The target was the DUF4428 domain-containing protein from Secundilactobacillus collinoides: MAFCPIDRTRIGVLSFWKVKDGVICNTCGRKIGLIHGIDDAEEIARSYTVDELKELVSNHQQVSRKHAKVQYS

The starting design was a 93-residue minibinder: SQVNRVLNALDLVETAILRNARTRRDTIRIVVAAHRDFVRQGRGLRIRPAIVRIVNAHFRAVRRAARRGRASRRTVRRMFRRARRRVDRVRNQ

In silico complex, binder last:
């Protein structure tokens, strides 16, 4: 079965998040603000890669919507 | 929604079979574990009985096909596609 690439926990078949390039467990999702039943949560999760989410978990940061582009110059 | 959660579960299991099963024993192991997870977690989530019946029948059919050496990649994809369609139809009932 699948294991979470962030914390290596076994992924439950009814309790996980699809992200841009894989899946993560519900526990890691909750740490970064992904909560099932909130309107945009699935869309937000799909906008992040596993590597980005590892960084958020490590830094105790929360996901946010990526629909607005911010350019740095 | 329950339907979306179950559709995602079916996708996860199909992917696990297609990426990780090298033998029919691997397919059986994955399906048995997935079926146990579905039953346990589905009870806590109070998954609708119509969905439970579809998914239980599906996992049993995949297990049977694997035991008989008939769970080719094409057959697995077809069986999971059919199961997803059946679950999705419950959404409109």
């Amino acid at each position: 079965m699948a294991f979470c690439p962030i914390d290596r926990t076994r992924i439950g078949v009814l309790s996980f998040w699809k992200v841009k390039d894989g899946v993560i467990c519900n526990t890691c999702g909750r740490k970064i603000g992904l909560i099932h039943g909130i309107d945009d949560a699935e869309e937000i999760a799909r906008s992040y890669t596993v590597d980005e989410l590892k960084e958020l978990v490590s830094n105790h940061q929360q996901v946010s919507r990526k629909h607005a582009k911010v350019q740095y110059s | 929604s329950q339907v979306n959660r179950v559709l995602n579960a079916l996708d996860l299991v199909e992917t696990a079979i297609l990426r990780n099963a090298r033998t029919r024993r691997d397919t059986i192991r994955i399906v048995v574990a997935a079926h146990r997870d579905f039953v346990r977690q589905g009870r806590g989530l109070r998954i609708r009985p119509a969905i439970v019946r579809i998914v239980n029948a599906h996992f049993r059919a995949v297990r049977r096909a694997a035991r008989r050496g008939r769970a080719s990649r094409r057959t697995v994809r077809r069986m999971f596609r059919r199961a997803r369609r059946r679950v999705d139809r419950v959404r409109n009932q």

The site centred on the target's Val13 and Leu14, two hydrophobic loop residues, with its Phe16 and Lys18 on the neighbouring strand and its Arg10 nearby. The binder's first two helices lay against this patch. All structures and outcomes here were computed, and none came from an assay. Each variant was built on, and compared with, the incumbent, the best design so far.

## Variant 1

Leu12Arg with Ala34Glu in the binder greatly weakened predicted binding. Leu12, on helix 1, had rested against the target's Val13, Phe16 and Val23, while Ala34, on helix 2, grazed its Met1 and Val13. No reliable pose emerged, plausibly because charges suit these greasy surroundings poorly.

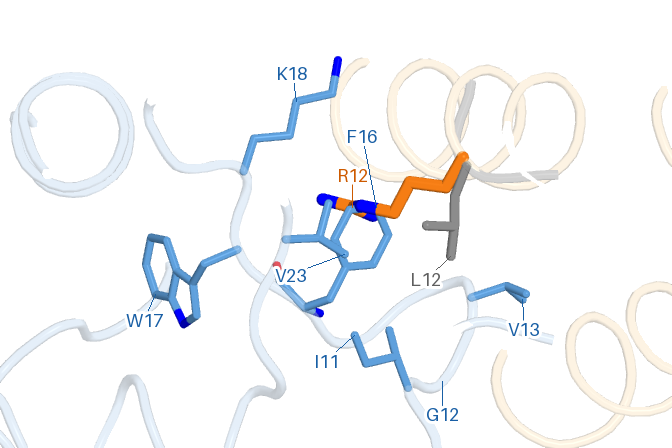
Leu12Arg overlaid on the earlier pose near target Val13, Phe16 and Val23, with the old side chain gray, the new one orange and target residues blue. The close-ups each come from a single predicted structure, whose polar contacts are dashed; the text goes by what most predictions agree on, which may be fewer bonds.

## Variant 2

Arg5Ser, Gly42Leu and Leu45Phe brought a probable large impairment, with no dependable pose. Arg5 had hydrogen-bonded to the target's Leu14 backbone and leaned on its His36, a reach serine lacks. The other changes added bulk beside target Leu14, possibly crowding it.

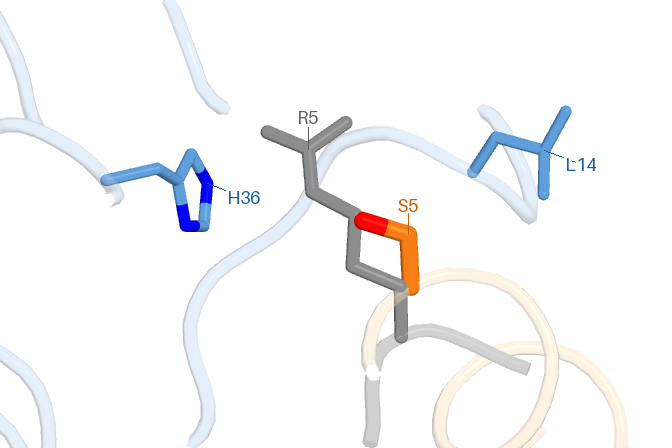
Arg5Ser with target Leu14 and His36.

## Variant 3

There was reason to expect much weaker binding from Ala9Phe with Phe38Met. Ala9 had sat against target Val13, and Phe38 against target Leu14. The binder could not be placed confidently; perhaps a ring did not fit where a methyl group had.

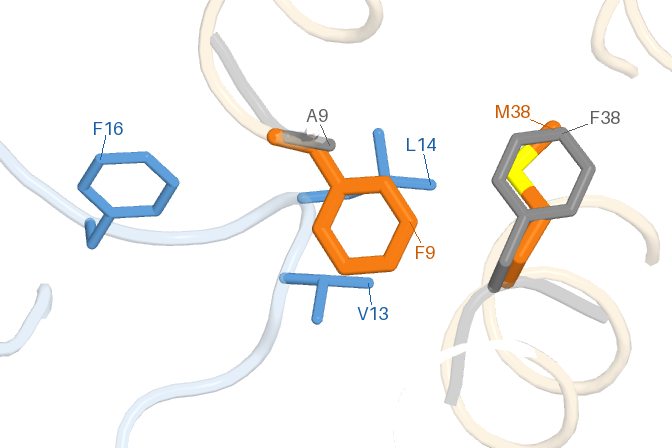
Ala9Phe and Phe38Met overlaid on the earlier pose, with target Val13, Leu14 and Phe16.

## Variant 4

Asn20Asp with Gln41Ser strengthened predicted binding, and this variant became the incumbent. Ser41 still touched target Leu14 but gave up glutamine's backbone hydrogen bond there and its contact with target Gly12. Asp20 only brushed target Met1. The binder's Leu12 gained target Ile11, while its Asp37 lost a salt bridge to target Arg10. These contacts did not readily explain the gain.

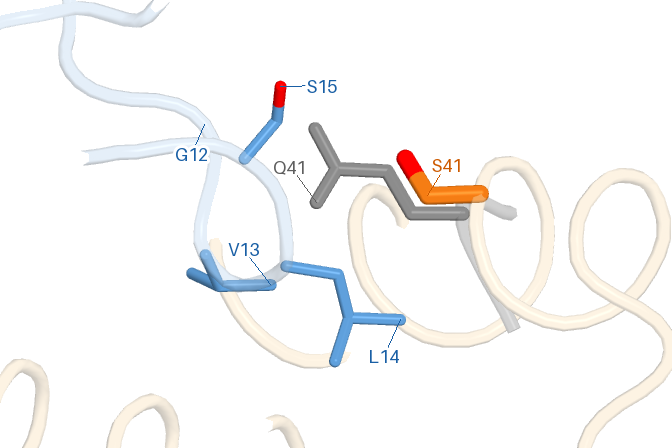
Gln41Ser beside target Gly12 and Leu14.

## Variant 5

Ala34Tyr, Asp37Glu and Arg70Leu gave a probable improvement, and all were carried forward. Tyr34 packed against target Val13, which alanine had hardly reached. Glu37 kept aspartate's packing and backbone hydrogen bond at that valine and restored the bridge to target Arg10, presumably through its extra methylene. Leu70, in a loop, made no lasting contact, while the binder's Asn4 gained packing and a hydrogen bond with target Glu42. No one change could be credited.

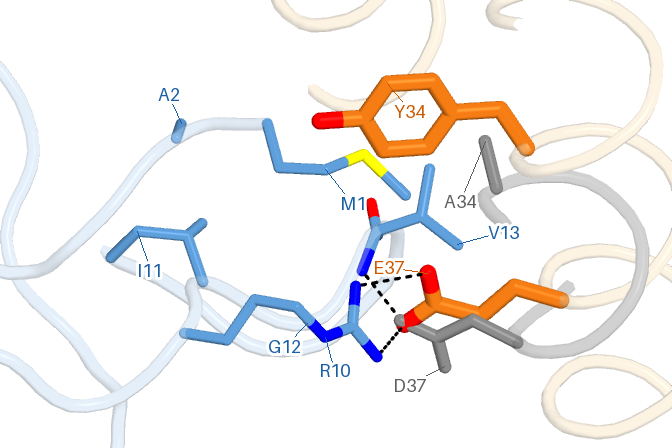
Asp37Glu and Ala34Tyr with target Arg10 and Val13.

## Variant 6

Ala9Asp, Leu45Ile and Ile47Leu were expected to make binding much weaker, and yielded no trustworthy pose. Aspartate would have put a charge against target Val13, which is costly if water is shut out. The other swaps kept hydrophobic chemistry near target Leu14 but altered its shape.

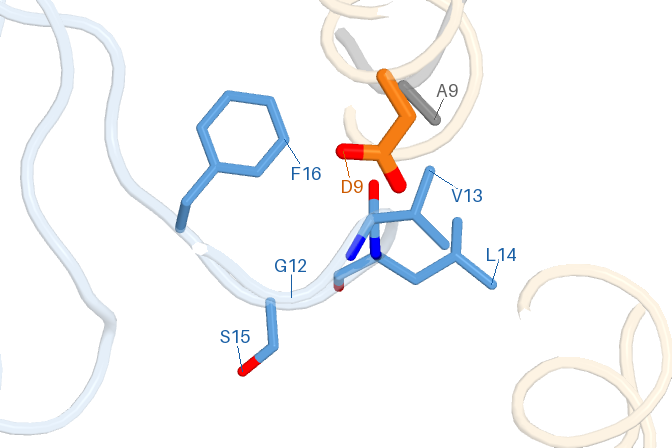
Ala9Asp overlaid on the earlier pose near target Val13 and Leu14.

## Variant 7

Arg5Trp, Val6Trp and Leu12Tyr sharply weakened predicted binding. The pose shifted: Trp5 traded arginine's contacts for target Val13, and Trp6 lay on target Val13 and Leu14. Tyr12 left the target's hydrophobic Ile11, Val13 and Phe16 for its Ser15 and Asn26. The original fit apparently could not accommodate three large rings.

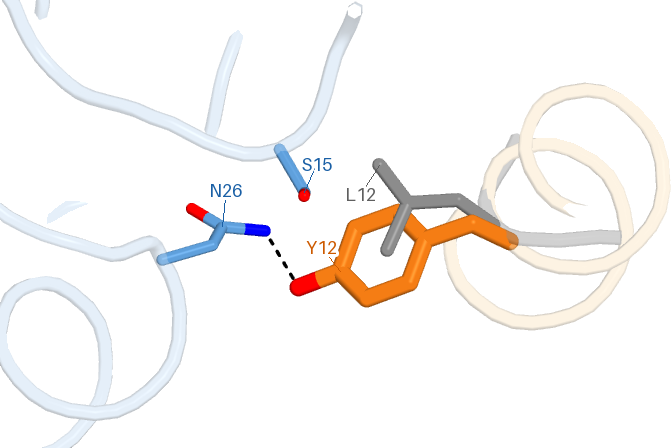
Leu12Tyr with target Ser15 and Asn26, the old binder overlaid on the new pose.

## Variant 8

Asn4Asp with Glu37Ala was a probable impairment. Ala37 still touched target Val13 but lost the backbone hydrogen bond and the bridge to target Arg10. Asp4 let go of target Glu42, perhaps because like charges repel. A new hydrogen bond from the binder's Tyr34 to the target's Ala2 backbone evidently did not compensate.

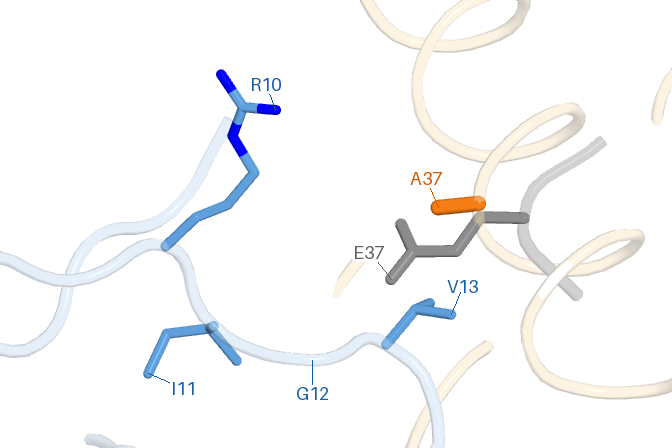
Glu37Ala with target Arg10 and Val13.

## Variant 9

There was reason to expect far weaker binding with Ala9Leu, Leu12Glu and Glu37Val. In an altered pose, Leu9 moved from target Val13 to Leu14, Glu12 turned to the target's polar Ser15 and Asn26, and Val37 merely skimmed target Leu14. Losing both hydrophobic and polar anchors may have displaced the binder.

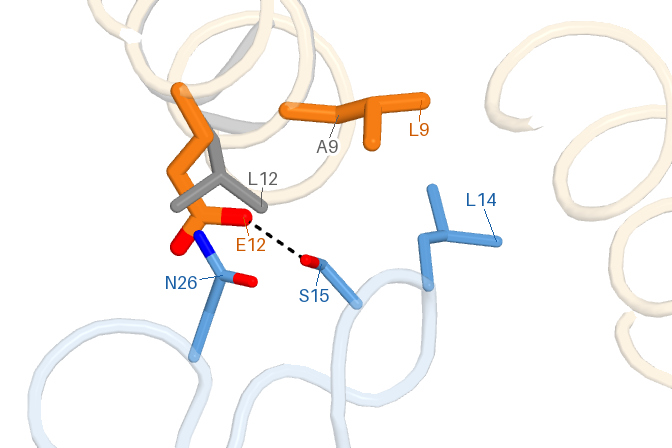
Leu12Glu and Ala9Leu with target Leu14, Ser15 and Asn26, the old binder overlaid on the new pose.

## Variant 10

Tyr34Val, Phe38Tyr and Arg40Asp greatly weakened modelled binding. Val34 touched target Met1 and Val13, Tyr38 stayed on target Leu14, and replacing Arg40 removed a like charge near target Arg10. The binder's Leu12 exchanged target Val13 for Val23. Little here explained so large a fall, though burying a hydroxyl at position 38 might have contributed.

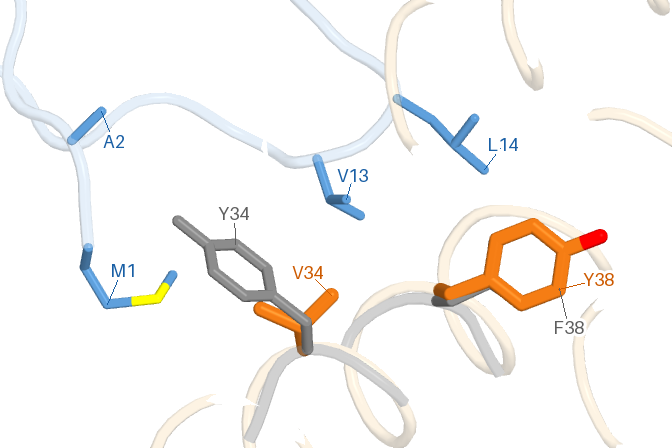
Tyr34Val and Phe38Tyr with target Met1, Val13 and Leu14.

## Variant 11

Tyr34Trp, Phe38Glu and Leu45Tyr amounted to a probable severe impairment, leaving no credible pose. The binder's Phe38 and Leu45 had both covered target Leu14, and a carboxylate and a bulky phenol were likely poor substitutes. Tryptophan's effect beside target Val13 could not be separated out.

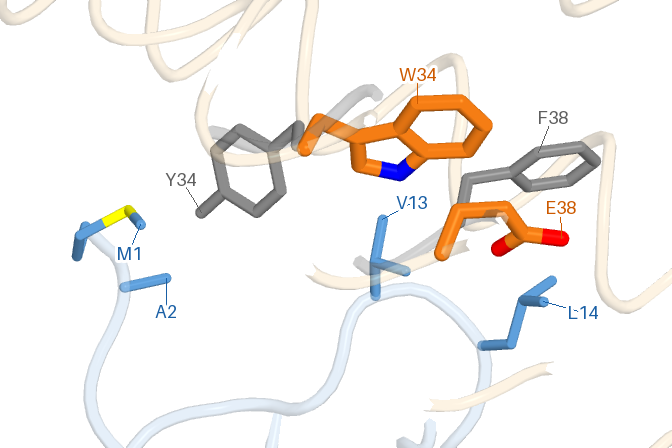
Tyr34Trp and Phe38Glu overlaid on the earlier pose, with target Val13 and Leu14.

## Variant 12

Ala33Phe with Glu37Asp was expected to make binding neither stronger nor weaker, so the incumbent stayed. Asp37 held on to target Val13 but lost the salt bridge, and the binder's Asn4 released target Glu42. Phe33 newly packed against target Met1 and Arg10, while the binder's Asp20 and Tyr34 hydrogen-bonded to the target's first two residues through their backbone. Gains and losses may have cancelled.

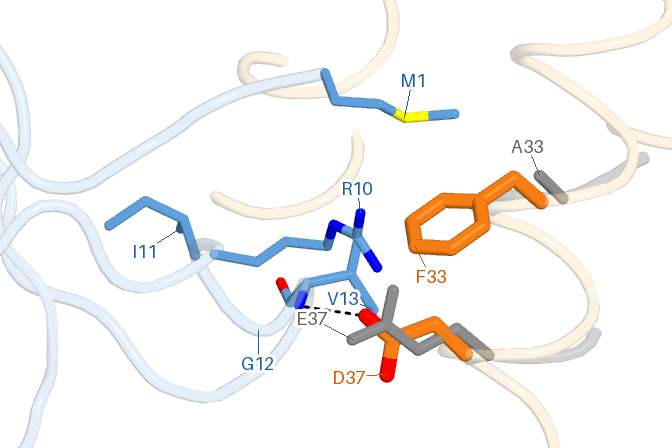
Glu37Asp and Ala33Phe with target Met1, Arg10 and Val13.

## Variant 13

Arg5Lys, Leu12Phe and Ser41Pro cut predicted binding steeply. Phe12 kept leucine's partners, but Lys5 lost the target's Leu14 backbone and His36, and Pro41 left target Leu14. The binder also lost its Asn4 and Asn8 contacts with target Glu42 and Phe16, respectively. Lysine lacks arginine's broad hydrogen-bonding head, and proline may have distorted helix 2.

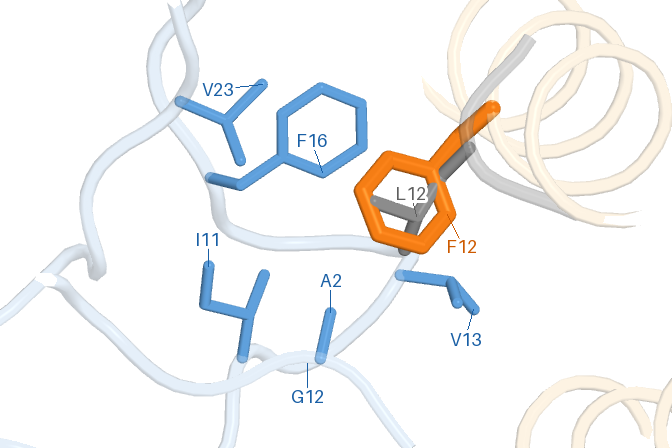
Leu12Phe with target Ile11, Val13 and Phe16.

## Variant 14

Val6Leu with Glu37Lys was a probable wash, and neither was kept. Leu6 lost valine's faint contact with target Leu14. Lys37, now sharing the charge of target Arg10, lay instead on the target's Leu14, Phe16 and His36 and hydrogen-bonded to its Phe16 backbone. The pose differed, so this said little about lysine in the original arrangement.

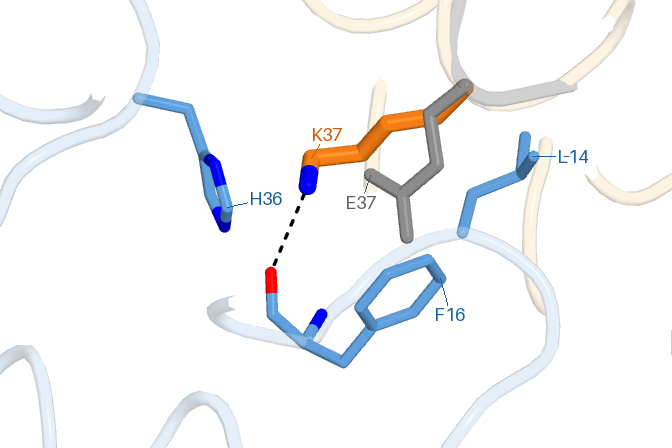
Glu37Lys with target Leu14, Phe16 and His36, the old binder overlaid on the new pose.

## Variant 15

There was reason to expect much weaker binding from Ala9Met, Tyr34Ile and Glu37Met. All three still touched target Val13, but Met37 could form neither of glutamate's polar bonds. Met9 also reached target Leu14, and the binder's Leu12 lost target Ile11 and Val13, suggesting that extra bulk had nudged helix 1 aside.

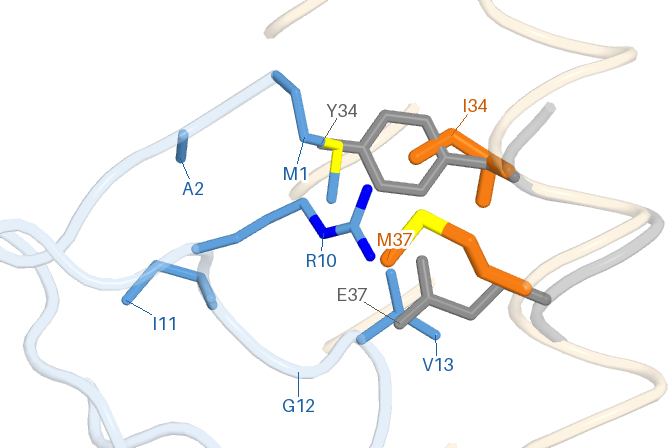
Glu37Met and Tyr34Ile with target Met1, Arg10 and Val13.

## Variant 16

Asn8His, Leu12Arg and Leu45Gln greatly weakened predicted binding, with no convincing pose. Asn8 had lain against target Phe16 and Lys18. Replacing both leucines with polar side chains probably spoiled the hydrophobic packing of both helices.

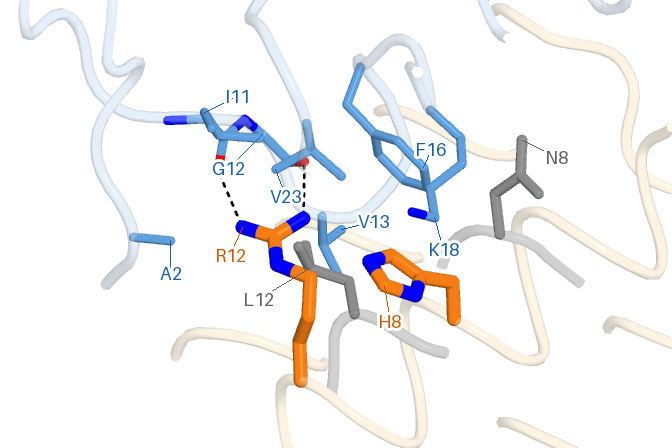
Leu12Arg and Asn8His with target Ile11, Val13, Phe16 and Lys18.

## Variant 17

Asp11Glu, Ala16Val and Ser72Thr gave a probable improvement and formed the new incumbent. Glu11 preserved the salt bridge to target Lys18, and Thr72, in a loop, stayed clear of the target. Val16 reached target Met1 and Ala2, which alanine had not. The binder's Ala33 gained target Met1, and its Tyr34 hydrogen-bonded to the target's Ala2 backbone. Better coverage of this N-terminus plausibly outweighed lost packing on target Val13 and Glu42.

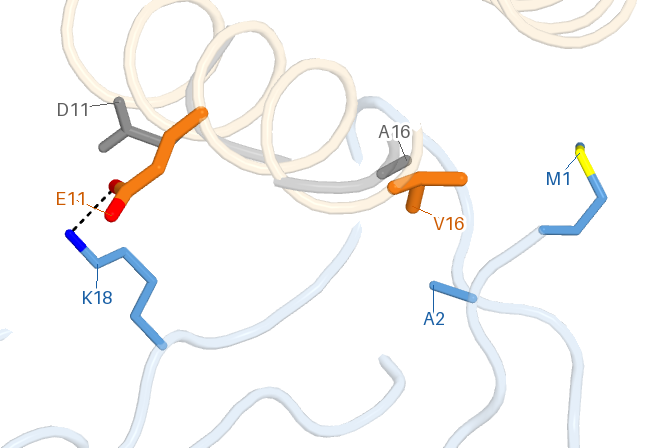
Asp11Glu and Ala16Val with target Met1, Ala2 and Lys18.

## Variant 18

Ala33Ser, Glu37Ala and Phe38Trp were expected to make binding weaker. Trp38 remained on target Leu14, but Ser33 loosened from target Met1 and the binder's Leu12 lost target Ile11. Ala37 again forfeited the bonds to target Arg10 and the Val13 backbone, a likely part of the cost.

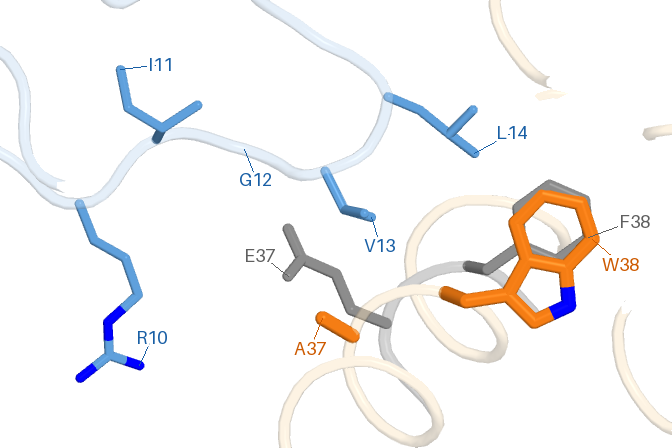
Glu37Ala and Phe38Trp with target Arg10, Val13 and Leu14.

## The resulting design

The best design was variant 17: SQVNRVLNALELVETVILRDARTRRDTIRIVVAYHREFVRSGRGLRIRPAIVRIVNAHFRAVRRAARRGLATRRTVRRMFRRARRRVDRVRNQ

It carried Asp11Glu, Ala16Val, Asn20Asp, Ala34Tyr, Asp37Glu, Gln41Ser, Arg70Leu and Ser72Thr. Its interface was modelled with confidence, and its predicted binding was far better than the starting design's.

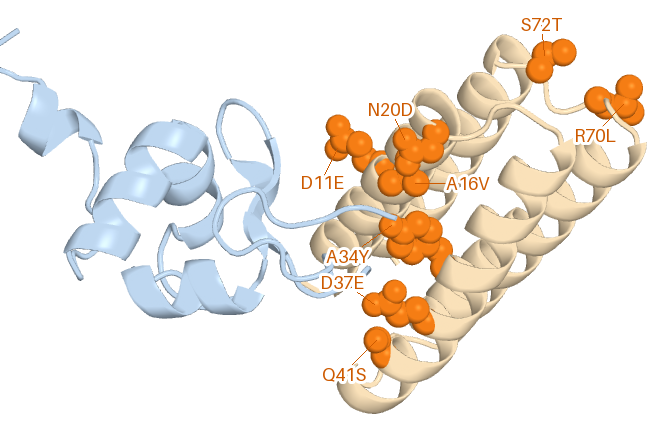
The final complex, with the target pale blue, the binder pale orange and side chains differing from the start as orange spheres.

## What this target wants

The predictions favored a close hydrophobic fit: binder Ala9 against target Val13, Leu12 against target Ile11 and Phe16, and Phe38 and Leu45 around target Leu14, with a small Ser41 alongside. Binder Val16, Ala33 and Tyr34 extended that fit to the target's N-terminus.

Around this core, they favored binder Arg5 at the target's Leu14 backbone, Asn4 by target Glu42, Asn8 on target Phe16, and an acid at position 11 facing target Lys18. At binder position 37, glutamate engaged both target Arg10 and the Val13 backbone. Variants with aspartate or lysine there could break even, whereas those with nonpolar residues fell behind.

The predictions argued against bulk or charge at binder position 9, polar residues in the hydrophobic core, and replacing Arg5, Leu12, Phe38 or Leu45 even with similar side chains. Because every variant combined changes, each of these preferences remained an inference.